Substitutions in a minibinder against a tick SWIM-domain protein

The target is a SWIM-type domain-containing protein from hard ticks (Ixodidae), possibly just one domain of it.

Target sequence: MSYAQVHHDIMSLMFSNLATEYGIRKAISSGTLIELYAFFRAPLKPALKLIDGRRVKRMRSRSGRIAFQVTGEAKISYTCLQESNFCSCYSYLHQVLRKQEIPMCKHVLAARLAVALGKCEEVDCSDDTMIFVLQNLF

Starting binder, 83 residues: KLSKKFDKLFGDIDSKKADLETIKIELKVLKKLKKLYQKALDSADDEDKAALNKVLKNFIKREDELQEVYGKKKKKKKKKKKQ

Computed backbone of the complex, before any changes:
């Protein structure tokens, strides 16, 4: 089983269980927070702060494309892609990909948690706007 | 607020404020994660082995930190029971 597959399977289960729990109880249990922290570590608290600050926008284009805009410190916005766990921030390149120190940067984690908790700001956009956002990732 | 619930639950690790039950639960979660990563390591190719071992080492390091805190808190609890 590959490194990427192990992380995918663990993260998918955690987010699915979180979504189910929160959908029923409208609260996150201590056990769920402990599990998230044991896996994600340092990015978790900053990600929760981003959600508390309502910093996660889910952009949906007319054709159905999805991208996330997560606004961090100094009001800088980062684009996150949920399926690939990609983020345009330096932590994704350096800590996630190159050094493999963390499984996910705080911006992608905030987006994935916000989806599970139903705490995204929903934003509709045109297909041209979405293409522009996606072209500027690289 | 979610970040407040996080702080209440975990406290400051350096101040050793996390309660014994929270520490026990995290140790159980780490044991489960170590088992999953060990299973993946057994079937991994050489490119993945280094990354998986790095993650496994991080879980072991966290376990050692929590076991130290747990031992100190358990000694404190014994003192309170004698009083």
């Amino acid at each position: 089983m590959s490194y990427a597959q192990v992380h995918h399977d663990i993260m998918s289960l955690m987010f699915s269980n979180l979504a189910t729990e929160y959908g029923i109880r409208k609260a996150i249990s201590s056990g769920t927070l402990i599990e998230l922290y044991a896996f994600f570590r340092a990015p978790l608290k900053p990600a929760l702060k981003l959600i508390d600050g309502r910093r996660v926008k889910r952009m949906r284009s007319r054709s159905g494309r999805i991208a996330f805009q997560v606004t961090g410190e100094a009001k800088i916005s980062y684009t996150c892609l949920q399926e690939s766990n990609f983020c345009s921030c330096y932590s994704y390149l350096h800590q996630v990909l190159r050094k493999q120190e963390i499984p996910m940067c705080k911006h992608v984690l905030a987006a994935r948690l916000a989806v599970a908790l139903g705490k995204c700001e929903e934003v509709d956009c045109s297909d041209d706007t979405m293409i522009f956002v996606l072209q500027n990732l690289f | 607020k979610l970040s407040k619930k996080f702080d209440k639950l975990f406290g400051d690790i350096d101040s050793k404020k996390a309660d014994l039950e929270t520490i026990k639960i995290e140790l159980k979660v780490l044991k489960k994660l170590k088992k999953l990563y060990q299973k993946a390591l057994d079937s991994a190719d050489d490119e993945d082995k280094a990354a998986l071992n790095k993650v496994l080492k991080n879980f072991i390091k966290r376990e050692d930190e929590l076991q130290e805190v747990y031992g100190k808190k358990k000694k404190k609890k014994k003192k309170k029971k004698k009083q």

The site is mostly helical, and three binder helices lie against it. The first sits by the target's Leu33, Tyr37 and Asp52, the second runs from its Ile34 to its Val6, and the third meets its N-terminus. All structures are computed, and every statement about binding rests on a prediction, not a measurement. Each mutant is built on and compared with the baseline, the best design so far.

What happens with A40E/R62E, in the second and third helices? The predicted effect is negative. Binder position 62 trades a like-charge encounter with the target's Arg41 for a salt bridge. However, Glu40 gives up alanine's contact with the target's Val6 and sits near its Asp9, and other binder contacts with the target's Tyr3 and Ile10 vanish. These costs may outweigh the bridge, though neither substitution is tested alone.

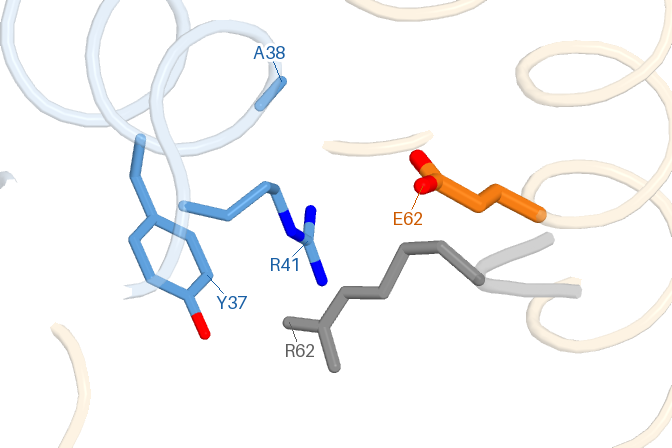
R62E beside the target's Tyr37, Ala38 and Arg41, with the old side chain gray, the new one orange and target residues blue. These views use one predicted model apiece and draw its polar contacts as dashes; the discussion ignores those that don't recur across predictions.

How does Y37W, in the second helix, fare? This mutant is expected to be a weaker binder. Tryptophan keeps tyrosine's contacts with the target's Val6, His7, Ile10 and Phe39 but loses the hydrogen bond to His7, suggesting that the hydroxyl matters.

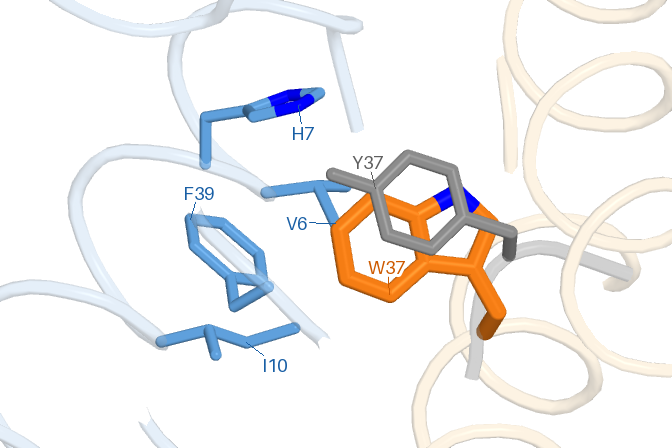
Y37W with the target's Val6, His7, Ile10 and Phe39.

What does L9V do in the first helix? The modelled interface improves, and the mutant becomes the baseline. Leucine touches the target's Ser30, Leu33 and Ile34, while valine here reaches only Ser30 and Ile34. The binder's Leu2 also gains contact with the target's Asp52. A shorter side chain may let the helix settle better.

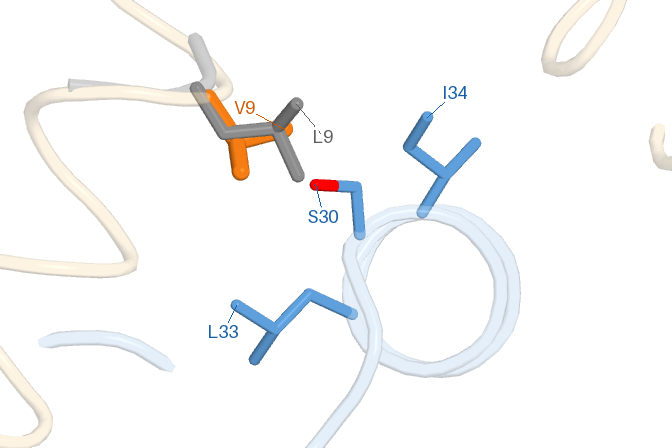
L9V with the target's Ser30, Leu33 and Ile34.

What follows from K16L/N53K, in a loop and the third helix? The binder is less likely to bind, by the model. Neither position holds a steady contact with the target before or after, so the contacts do not explain this.

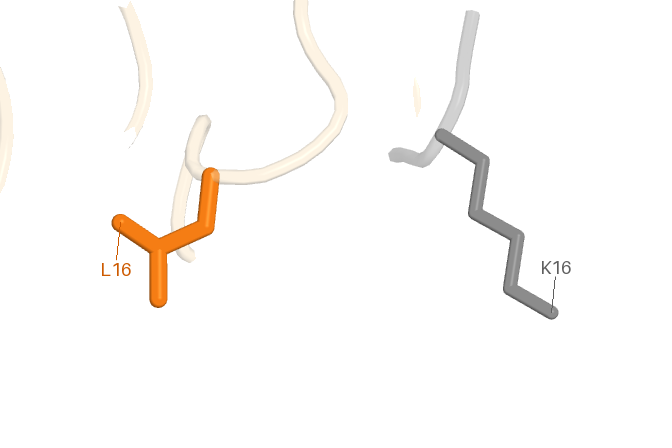
K16L, with the old binder overlaid on the new pose and no target residue near enough to draw.

What is the effect of A44L, in the loop after the second helix? The modelled interface deteriorates sharply. Alanine only grazes the target's Met1, whereas leucine lies against both Met1 and Ser2. The added bulk may crowd the target's N-terminus.

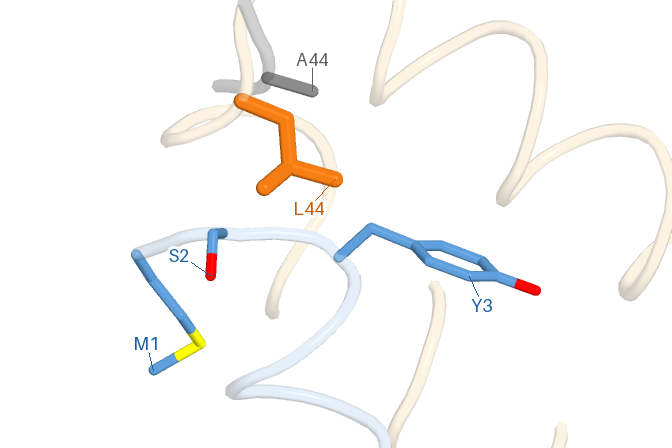
A44L with the target's Met1, Ser2 and Tyr3.

How does A51V, in the third helix, compare? A weaker binder is expected. Valine touches the target's Tyr3 as alanine does, but the binder's Asp48 loses its contact with that residue. The branched side chain may disturb how the helix meets the ring.

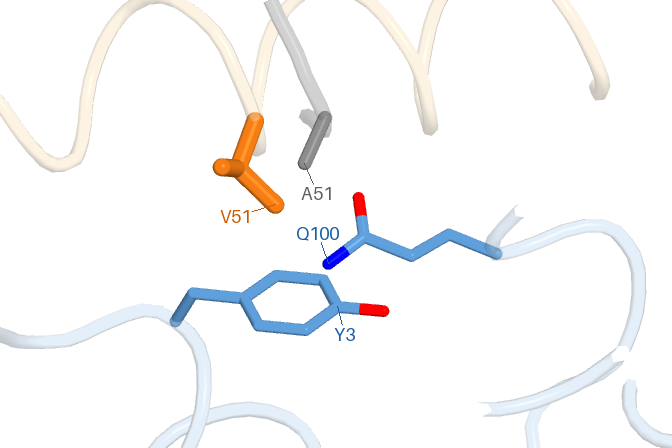
A51V with the target's Tyr3 and Gln100.

What comes of A40I, in the second helix? The predicted effect is strongly negative. Isoleucine keeps the contact with the target's Val6, while the binder's Lys54 loses its hydrogen bond to the backbone of the target's Lys99. Branching close to the backbone may fit poorly here, although the contacts hardly account for so large a drop.

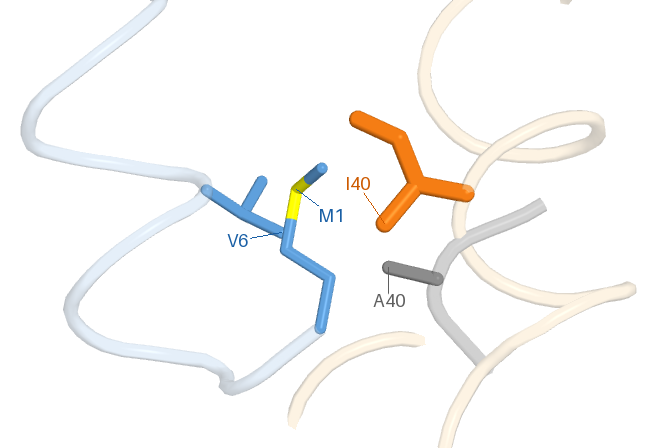
A40I with the target's Met1 and Val6.

What does L52R do in the third helix? By the model, this mutant is much less likely to bind. Arginine retains leucine's contact with the target's Tyr3 and adds a backbone hydrogen bond. Around it, though, the binder's Tyr37, Asp48 and Ala51 lose the target's Val6, Ser2 and Tyr3, respectively. A charged group probably suits this largely nonpolar patch badly.

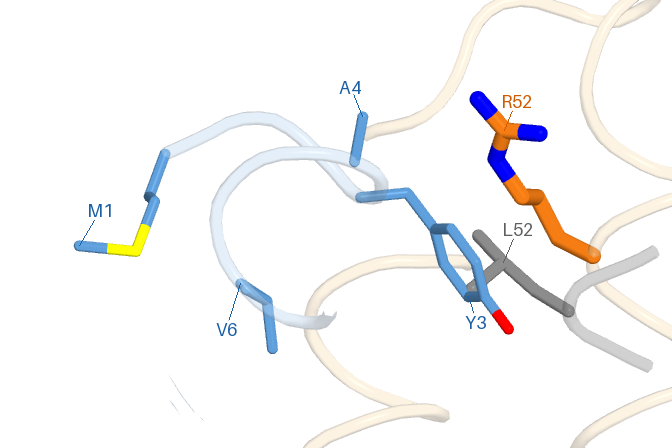
L52R with the target's Met1, Tyr3, Ala4 and Val6.

How does L36I/D48Y, in the second and third helices, turn out? It is expected to be a far weaker binder. The binder's Ile36 still touches the target's Ile10, and its Tyr48 still touches Ser2 and Tyr3, but aspartate's hydrogen bond to the Tyr3 backbone is gone. That loss is a plausible cause, though isoleucine's different shape could also contribute.

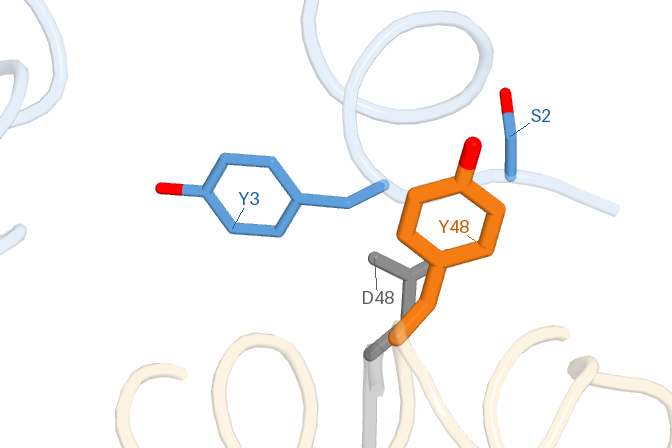
D48Y with the target's Ser2 and Tyr3.

What about I25T/L33F, both in the second helix? The predicted effect is positive, and both are carried forward. The binder's Thr25 keeps isoleucine's contact with the target's Ile34. Its Phe33 stays against the target's Ala38 and Phe39 but leaves Ile10, and its Lys32 gains a salt bridge to the target's Glu35. An aromatic neighbor may suit Phe39, but neither substitution can be credited separately. The binder's Asp48 loses its hydrogen bond here too, so that bond alone is unlikely to explain the previous mutant.

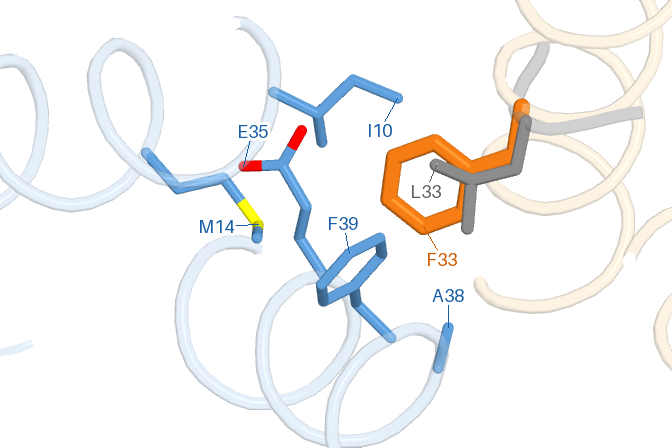
L33F with the target's Ile10, Met14, Glu35, Ala38 and Phe39.

What is the result of D14L/A51L, in a loop and the third helix? The modelled interface deteriorates. Binder position 14 has no lasting target contact in either form, while Leu51 keeps the target's Tyr3 and also reaches its Gln100. Together with A51V, this suggests that position 51 prefers a small residue, although D14L may share the blame.

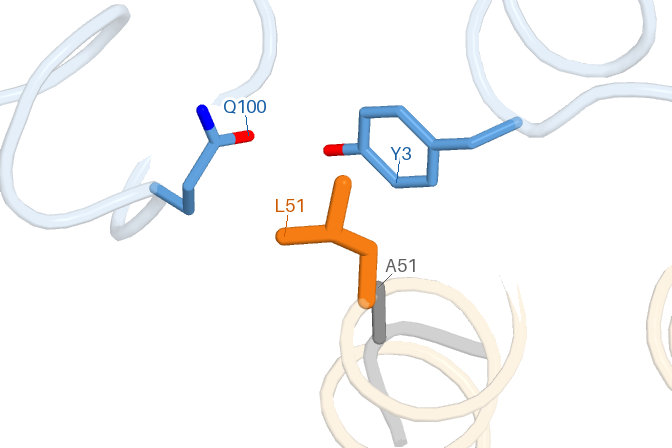
A51L with the target's Tyr3 and Gln100.

How does the binder respond to K1R/K32H, at its N-terminus and in the second helix? Predicted binding is essentially unchanged, and the baseline stays. Arg1 only brushes the target's Asp52, which lysine rested against, and His32 gives up the salt bridge to the target's Glu35. Neither interaction appears essential.

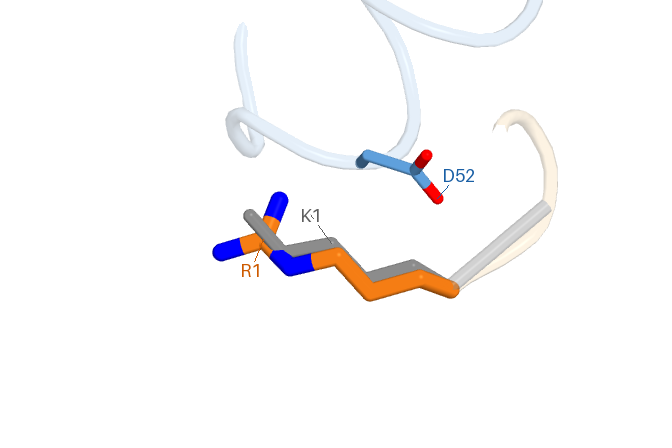
K1R with the target's Asp52.

What does L52F bring to the third helix? The mutant is more likely to bind, by the model, and is the new baseline. Where leucine touches only the target's Tyr3, phenylalanine spans Tyr3 and Val6. The binder's Tyr37 shifts from the target's Val6 toward Tyr3, and its Phe33 reaches the target's Met14. A broad, uncharged ring seems to fill this patch better than leucine or arginine.

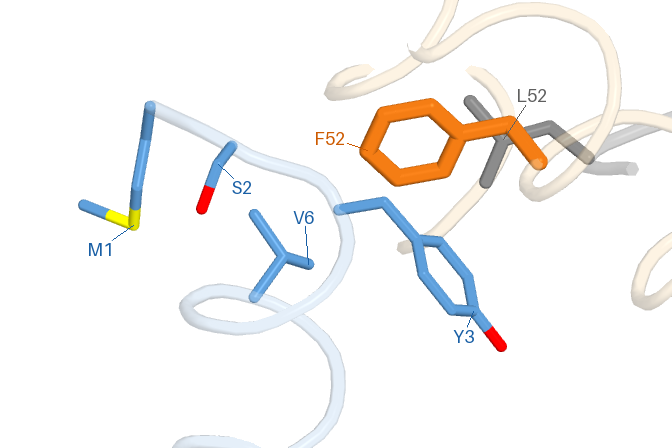
L52F with the target's Met1, Ser2, Tyr3 and Val6.

What happens with K1Y/K5F, at the N-terminus and in the first helix? The predicted effect is negative. The binder's Tyr1 makes only glancing contact with the target's Asp52. Its Phe5 spreads over the target's Ile28, Ser29, Ser30 and Leu33 but cannot make lysine's hydrogen bond to the Ile28 backbone. The extra surface may not repay the lost bond, though K1Y could also be responsible.

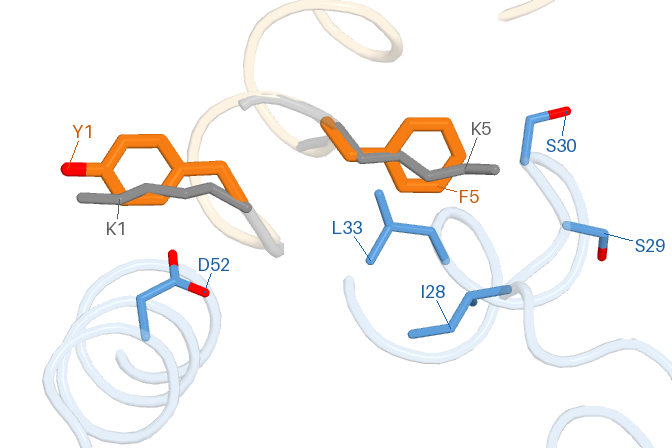
K5F and K1Y with the target's Ile28, Ser29, Ser30, Leu33 and Asp52.

How does S3V/K8E, in the first helix, compare? The modelled interface is about as good as before, so neither is kept. The binder's Val3 loses serine's side-chain hydrogen bond to the target's Asp52, keeps the backbone one, and leans against the target's Leu48 and Lys49. Nonpolar contact may compensate for the bond. Binder position 8 has no steady target contact with either charge.

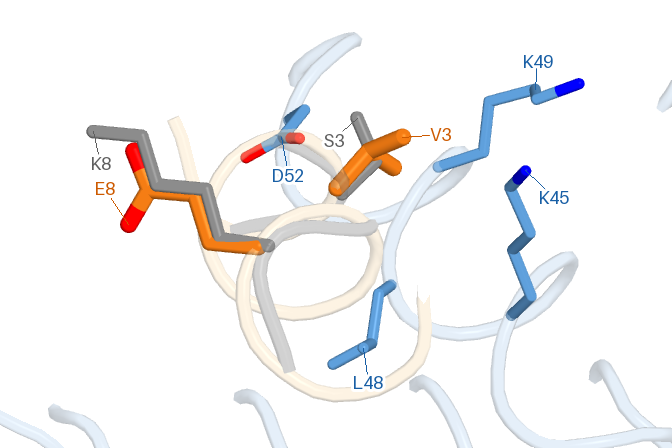
S3V and K8E with the target's Lys45, Leu48, Lys49 and Asp52.

What is the effect of K5Q/A40K, in the first and second helices? It is predicted to be neutral, leaving the baseline in place. The binder's Gln5 preserves the hydrogen bond to the backbone of the target's Ile28 and the contact with its Leu33, so a neutral donor seems sufficient. The binder's Lys40 still touches the target's Val6. Length alone is apparently no obstacle there, which points toward shape for the earlier isoleucine and charge for the glutamate.

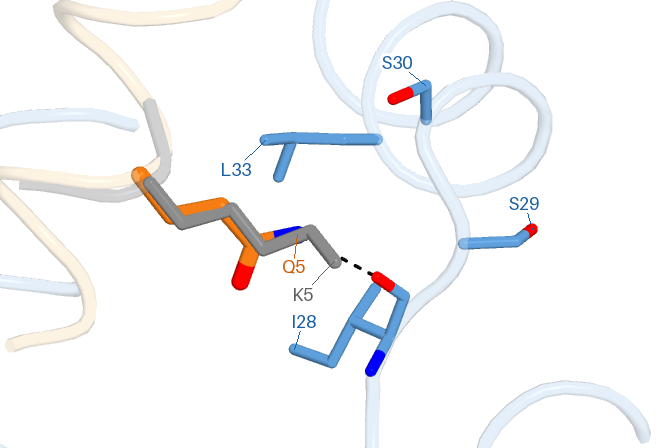
K5Q with the target's Ile28, Ser29, Ser30 and Leu33.

What comes of F10L/I13G, in the first helix and the loop after it? A stronger binder is expected, and the baseline takes both. Leu10 keeps phenylalanine's contacts with the target's Leu33, Ile34 and Tyr37. Gly13 forms a backbone hydrogen bond with that tyrosine, which isoleucine scarcely reached, and the binder's Asp12 gains a salt bridge to the target's Lys45. Glycine's flexibility may let the loop approach, though the two substitutions cannot be separated.

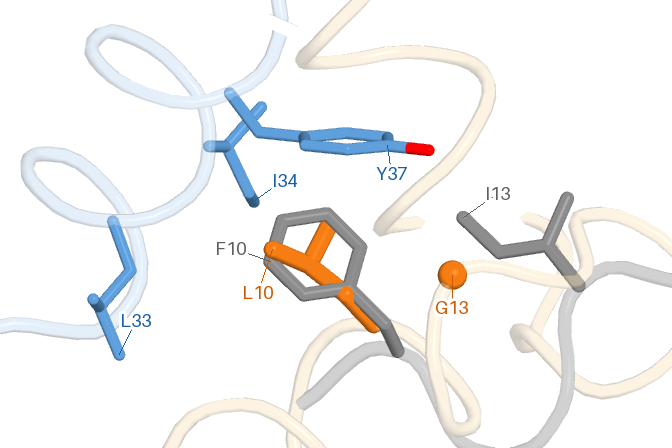
F10L and I13G with the target's Leu33, Ile34 and Tyr37.

How does S3D/V9I, in the first helix, fare? By the model it is about equally likely to bind, and is not adopted. The binder's Asp3 exchanges serine's side-chain bond to the target's Asp52 for a salt bridge with its Lys45, keeping the backbone bond. The binder's Ile9 touches the target's Ser30, Leu33 and Ile34, as valine does in this baseline. Both look like even trades.

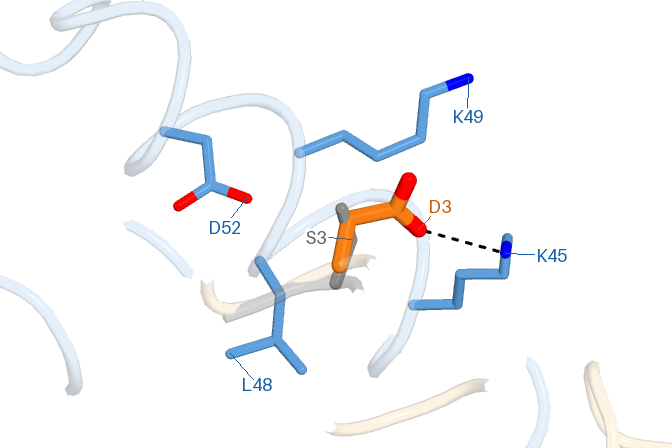
S3D with the target's Lys45, Leu48, Lys49 and Asp52.

The best design overall carries L9V/F10L/I13G/I25T/L33F/L52F. It is expected to be a much stronger binder than the starting design, and its interface is predicted with confidence.

Final sequence: KLSKKFDKVLGDGDSKKADLETIKTELKVLKKFKKLYQKALDSADDEDKAAFNKVLKNFIKREDELQEVYGKKKKKKKKKKKQ

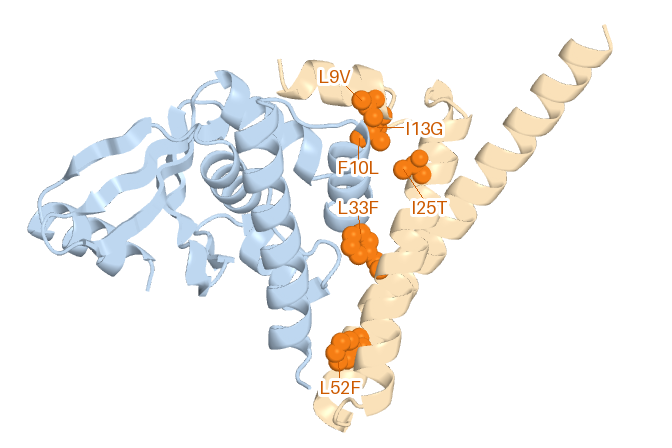
The whole final complex, with the target pale blue, the binder pale orange and side chains that differ from the start as orange spheres.

Along the binder's first helix, the predictions favor nonpolar residues at positions 2, 6, 9 and 10, covering the target's Ile28, Leu33, Ile34, Tyr37 and Leu48. Valine is preferred to leucine at 9, and leucine at 10 does well together with glycine at 13. Backbone hydrogen bonds hold the binder's N-terminus to the target's Asp52, while the binder's Asp7 and Asp12 pair with the target's Lys45. Position 3 tolerates varied side chains, and position 5 appears to suit a hydrogen-bond donor.

In the other two helices, the model favors phenylalanine at binder position 33, tested with threonine at 25, against the target's Phe39. It also favors tyrosine at 37, bonded to the target's His7, and phenylalanine at 52, across the target's Tyr3 and Val6. Binder positions 44 and 51 are best left as alanine, and aspartate is the safer choice at 48.

The predictions argue against arginine at binder position 52, tryptophan at 37, isoleucine at 40 and, less certainly, glutamate at 40. Near the target's N-terminus, added nonpolar bulk helps the modelled interface at position 52 but harms it at the neighboring alanines.